Side-chain edits in a minibinder against ribosomal protein uL14A

The site on eukaryotic large ribosomal subunit protein uL14A poses a mixed chemical problem. Its strands expose nonpolar side chains, while the adjoining loops mix hydrophobic residues with glycines and basic residues. A binder has to cover the greasy surface without leaving the neighbouring backbone groups short of hydrogen bonds. All structures and binding changes described here are computational predictions, not observations.

Target sequence: MSGNGAQGTKFRISLGLPVGAIMNCADNSGARNLYIIAVKGSGSRLNRLPAASLGDMVMATVKKGKPELRKKVMPAIVVRQAKSWRRRDGVFLYFEDNAGVIANPKGEMKGSAITGPVGKECADLWPRVASNSGVVV

Starting binder sequence: DEIDDAEEIQERIDEVIEILEKYMKRSKEISRSRRRFYRSFKLQYNNLKAMFKDKDADDDLQRFLLEYLRFVYKIMRKLLRFLRRIIRRIRRR

Predicted starting complex, target first:
Amino acid sequence: MSGNGAQGTKFRISLGLPVGAIMNCADNSGARNLYIIAVKGSGSRLNRLPAASLGDMVMATVKKGKPELRKKVMPAIVVRQAKSWRRRDGVFLYFEDNAGVIANPKGEMKGSAITGPVGKECADLWPRVASNSGVVV
Amino acid sequence: DEIDDAEEIQERIDEVIEILEKYMKRSKEISRSRRRFYRSFKLQYNNLKAMFKDKDADDDLQRFLLEYLRFVYKIMRKLLRFLRRIIRRIRRR
């Protein structure tokens, strides 16, 4: 289905990560966590806080990790979300944590490996994340 | 007409914020949730603005950041239009 439509088509997922949220860094870049400073959407209601979900790219900073990473704003891709969401077959899923990986705007990861599972919705959107993933659920 | 210059879009956002700040200070009719919504986007804007000031980002990152600024601008304008409509309706009574 997603391979037959416009590039990057994403099924709607419950928004689990607002601006200001901290998520684990699941890659081997040297960052331990990621603080979300900005999210983007195509449209939102005026009374709804901006937030990201599994498979979204966000702007983030590193609060814990290597010193050379901590003072930079970098794109990151959400690979796990703790807030449950519904798939097209009606199954509800959730992860134990919120996690992301550092990437460039093209979706190429800074790290070479991902610790823990990656949600299929993310892997379907980001080929480089998928190729560095050990487990996709 | 998309704005493709970071300094221009920042000027436009600053103009909208100036007006929105007056509404937030003067109008009792604006709900707590609407104020939280505004503050959340103002925080996002301030984070993005600091980034353009502090570093020479490469072209790809600058273009990516501009998309986020455009989104903030779109939402801030939407909020301004909404508040103008509501305030005008209240004052008609």

The 93-residue binder meets the site with its second and third helices. Edits refer to binder positions, and each mutant is compared with the parent sequence, meaning the best design up to that point.

1. Summary for F41Y: a predicted improvement. Both rings lie against target P50 from helix 2, while binder R36 gains contact with target L49 and binder F37 loses target N47. The added hydroxyl has no evident partner, so the cause of the gain is unclear. Y41 is carried forward.

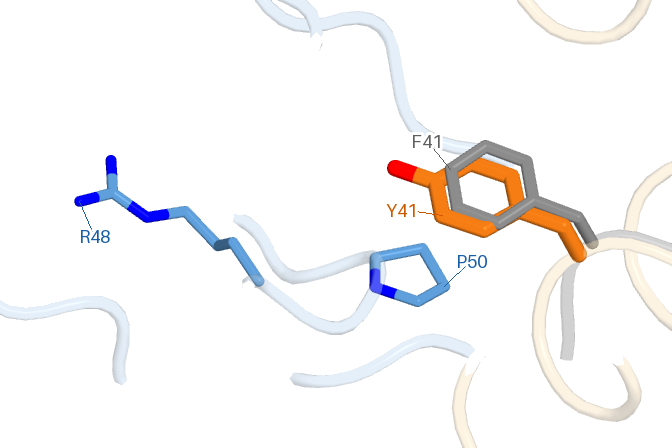
F41Y beside target R48 and P50, with the old side chain in gray, the new one in orange and target residues in blue. The close-ups each come from a single predicted structure, whose polar contacts are dashed; the discussion ignores those that don't recur across predictions.

2. Under the L48F variant, interaction with the target is predicted to be disfavoured. L48 in helix 2 rests on target strand residue A38, whereas the mutant cannot be placed reliably. A rigid ring may be too large for this close approach to the strand.

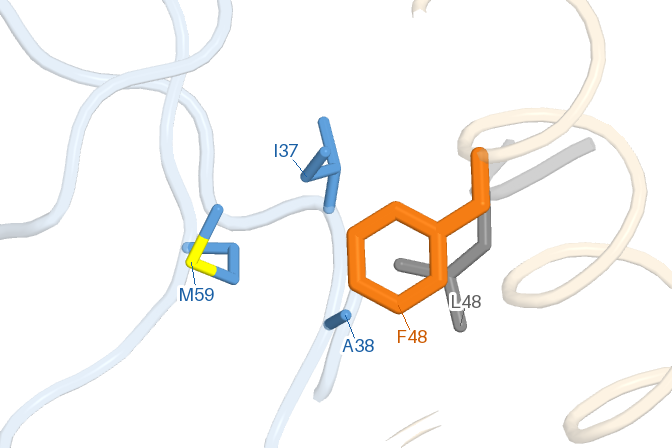
L48F with target I37, A38 and M59.

3. The Q44F change seems, in the model, to hurt greatly. Q44 in helix 2 packs against target A38 and hydrogen-bonds to the backbone of target V39. The mutant has no dependable binding geometry, plausibly because phenylalanine adds bulk and cannot make that bond.

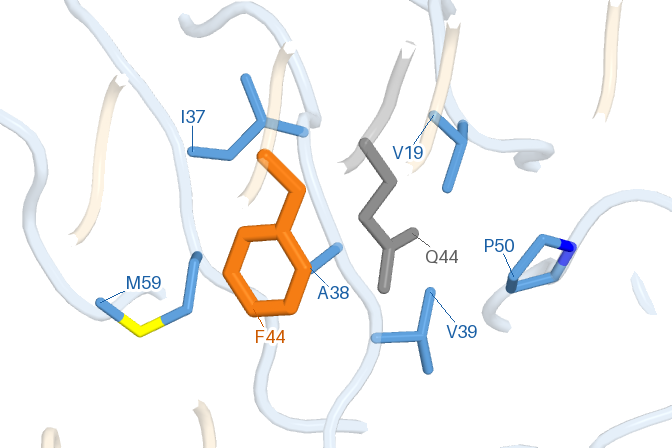
Q44F with target V19, I37, A38, V39, P50 and M59.

4. Introduced into the binder, L79Y gives a predicted affinity that is essentially conserved. The helix 3 leucine only grazes target L46, and tyrosine packs against it. Fuller contact at this edge brings no clear benefit, and L79 stays.

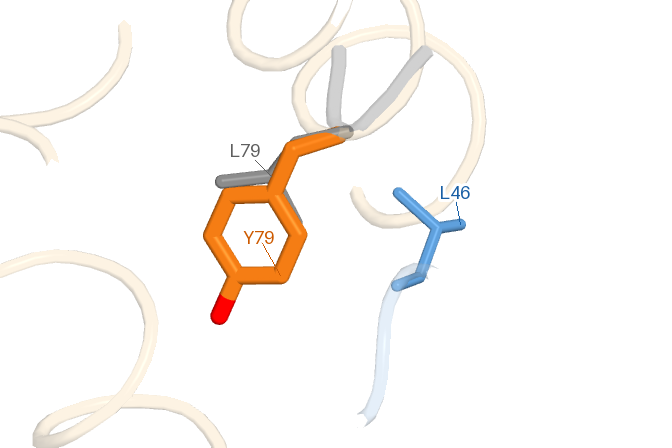
L79Y with target L46.

5. Summary for F71Q: a neutral change in predicted binding. F71 in helix 3 lies against target K40 and G41; glutamine keeps the K40 contact and hydrogen-bonds to the G41 backbone. Binder L43 and Q44 reach target V19, but binder Y68 loses its bond to the target M57 backbone. These shifts may cancel, and the edit is not kept.

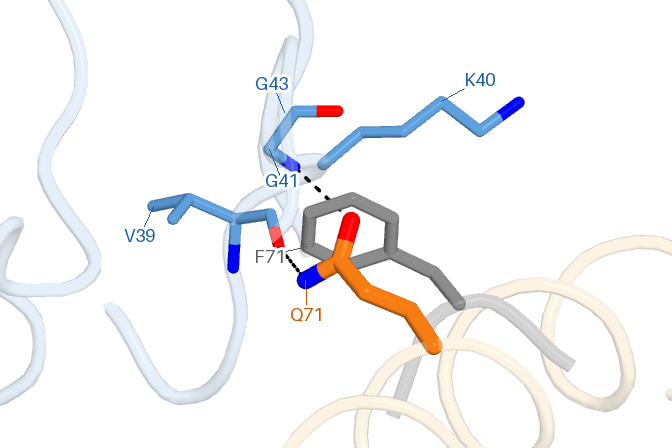
F71Q with target V39, K40, G41 and G43.

6. Under the Q44F/L65W variant, the modelled interaction is strongly disfavoured. The edits replace the glutamine bonded to target V39 and the helix 3 leucine touching target M59, and no reliable complex emerges. Q44F alone already causes a large loss, so the effect of tryptophan cannot be judged.

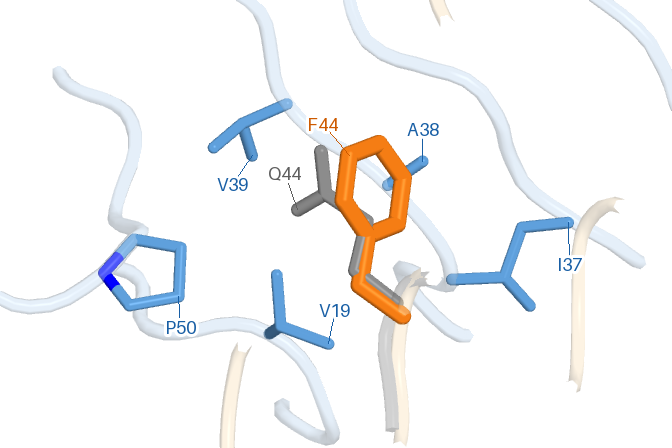
Q44F from this mutant, laid onto the parent's pose, with target V19, I37, A38, V39 and P50.

7. The Q44D change is expected to hurt severely. The model finds no convincing placement for the mutant. Aspartate is shorter than glutamine, is charged and has no side-chain hydrogen-bond donor, so it probably cannot reproduce the link to target V39. Polarity alone appears insufficient here.

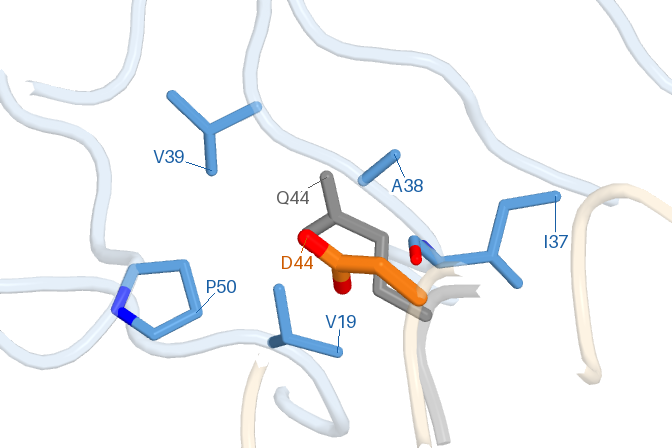
Q44D with target V19, I37, A38, V39 and P50.

8. Introduced into the binder, F71N improves the predicted affinity. Asparagine retains the ring's contact with target K40 and adds a hydrogen bond to the target G41 backbone. Binder I75 shifts from target S44 to G41 and G43, binder F37 regains target N47, and binder K78 loses its bonds to target S44. Glutamine also bonds to G41 without a net gain, so the advantage may lie in the shorter amide letting helix 3 settle against the loop. N71 is carried forward.

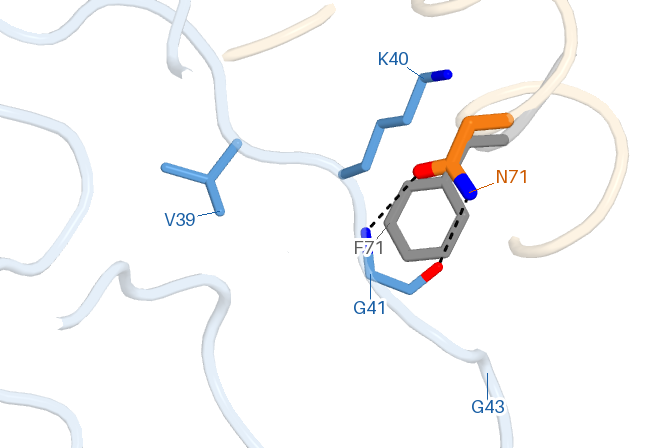
F71N with target V39, K40, G41 and G43.

9. Summary for S33Q/F64L: a computed improvement. In helix 2, serine scarcely reaches target N47, whereas glutamine packs against it and bonds to its backbone. In helix 3, leucine gives up the ring's contact with target M57 but keeps M59, P75 and P105. Binder D60 and L61 gain contact with target P105, and D60 forms a salt bridge with target K106. Longer polar reach, closer nonpolar fit or both could be responsible, and both edits are kept.

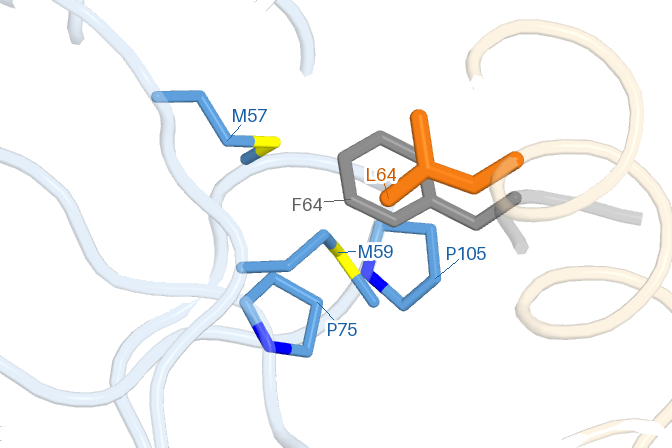
F64L with target M57, M59, P75 and P105.

10. Under the Q44Y variant, binding is predicted to be heavily disfavoured. The parent's glutamine now nestles among target V19, A38 and P50 while bonding to the V39 backbone; the mutant's position is uncertain. A hydroxyl does not rescue an aromatic residue here, suggesting that the space needs the length and shape of the amide.

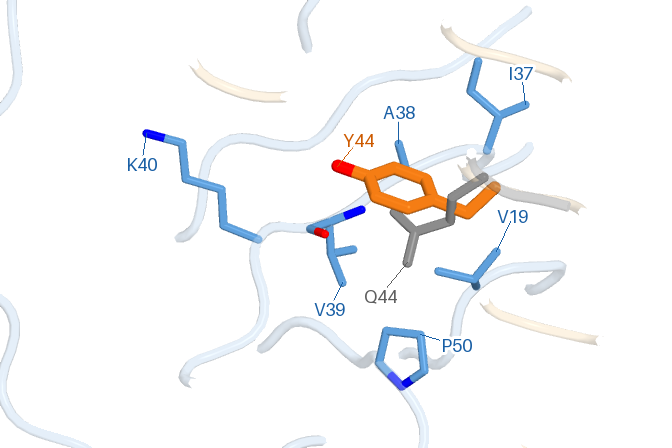
Q44Y, laid onto the parent's pose, with target V19, I37, A38, V39, K40 and P50.

11. The Y41K change seems to hurt predicted binding badly. Tyrosine covers target P50, while the lysine mutant yields no trustworthy arrangement. Proline stacks well on aromatic faces, and a flexible cation probably substitutes poorly, especially near a basic loop.

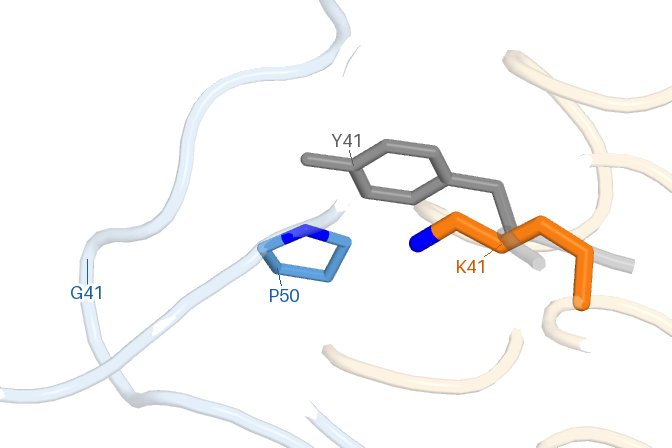
Y41K with target G41 and P50.

12. Introduced together, Y41F/I75L give a computed affinity that is compromised. Phenylalanine still touches target P50, but leucine in helix 3 meets target S44 in place of G41 and G43. Binder N71 loses its bond to target G41, binder K78 trades the target G43 backbone for that of S44, and binder F37 loses target N47 as binder L43 gains target V19. The altered fit to the loop may matter, but the mutant also undoes the favourable F41Y, so I75L cannot be singled out.

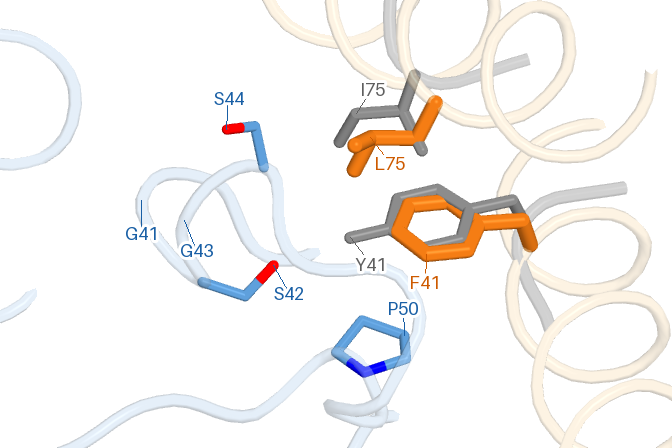
Y41F/I75L with target G41, S42, G43, S44 and P50.

13. Summary for K74Q: no appreciable change in the prediction. The helix 3 lysine only brushes target S42, and glutamine makes no persistent contact. This position appears to contribute little, and K74 remains.

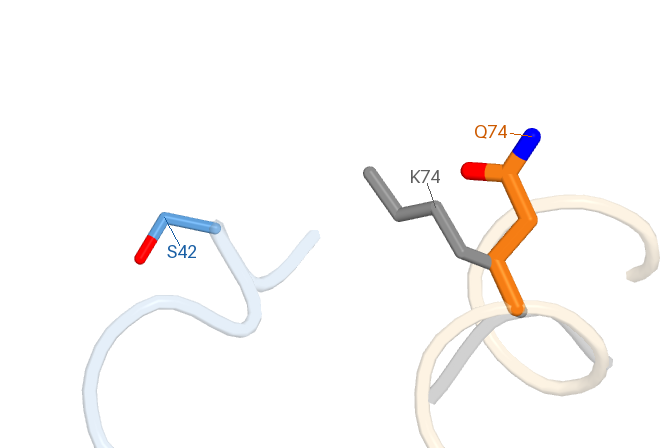
K74Q with target S42.

14. Under the R36L variant, the modelled interaction is largely unaffected. Arginine in helix 2 lies along target L49, which the shorter leucine hardly reaches. That contact seems dispensable, although the parent sequence retains R36.

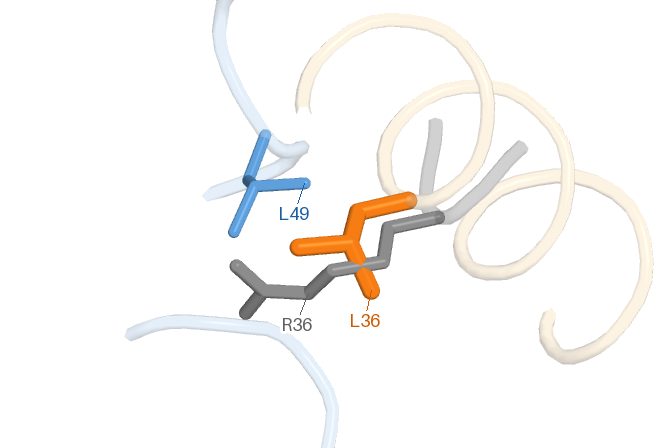
R36L with target L49.

15. The R34Y change seems to do little to predicted binding. Arginine in helix 2 packs against target L46 and bonds to its backbone; tyrosine loses the bond but touches both target L46 and N47. Broader packing may offset the loss, and the edit is not adopted.

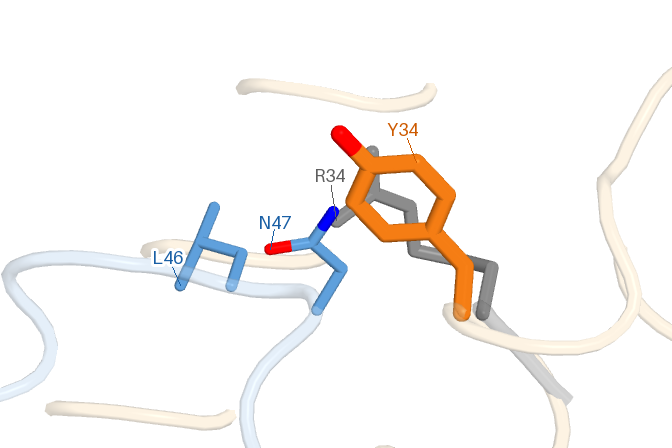
R34Y with target L46 and N47.

16. Introduced into the binder, M51P gives an improved affinity in the model. Both residues contact target V73 from helix 2, so the contacts do not explain the gain. Proline is compact and rigid but usually disrupts helices, which makes this result hard to generalise. P51 is carried forward.

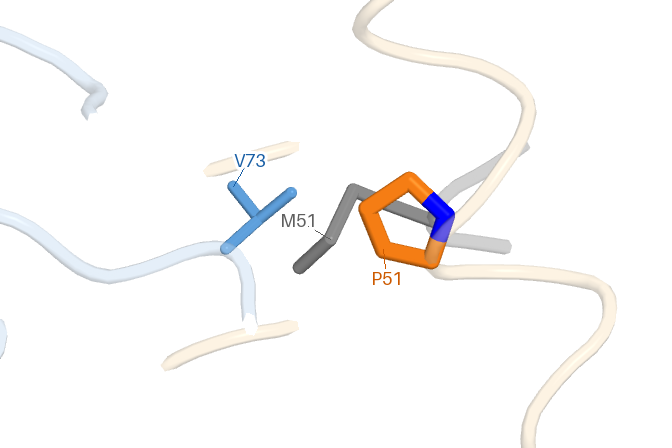
M51P with target V73.

17. Summary for Y68M: a predicted setback. Methionine preserves this helix 3 position's packing on target A38, V39, K40 and M59 but cannot replace the hydrogen bond to the target M57 backbone. Binder L64 gains target K40, while binder L65 loses target M59, binder N71 loses its K40 contact and binder R34 loses its bond to target L46. The rigid ring and its hydroxyl probably help to position the neighbouring side chains, and Y68 stays.

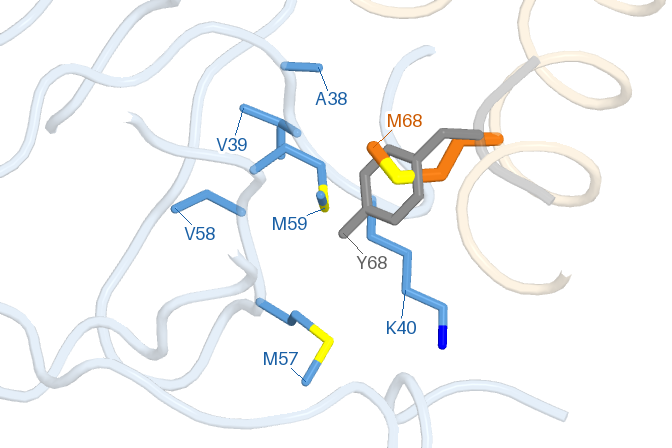
Y68M with target A38, V39, K40, M57, V58 and M59.

The best design combines S33Q, F41Y, M51P, F64L and F71N. It is predicted to bind far better than the starting design, and its interface is modelled with confidence.

Final binder sequence: DEIDDAEEIQERIDEVIEILEKYMKRSKEISRQRRRFYRSYKLQYNNLKAPFKDKDADDDLQRLLLEYLRNVYKIMRKLLRFLRRIIRRIRRR

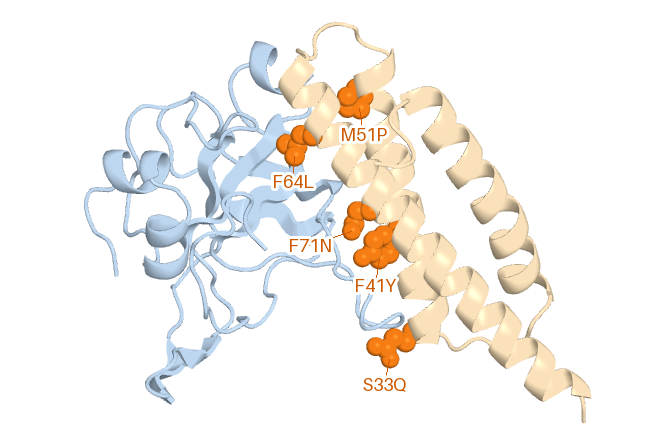
The final complex, with the target in pale blue, the binder in pale orange and side chains that differ from the start as orange spheres.

For this target, the predictions favour nonpolar packing anchored by neutral side chains that hydrogen-bond to the target backbone. At the centre, they favour binder Q44 against target V39, Y68 against target M57, and an aromatic residue, preferably tyrosine, at binder position 41 over target P50. The glycine-rich loop suits the short amide of binder N71. Binder leucines 48, 64 and 65 cover the hydrophobic strands, with P51 meeting target V73, although L64 and the outlying Q33 are supported only as a pair.

The predictions argue against aromatic residues or aspartate at binder position 44, phenylalanine at 48, lysine at 41 and methionine at 68. Binder positions 34, 36, 74 and 79 tolerate the edits tried, and extra contact at these margins offers no clear predicted gain.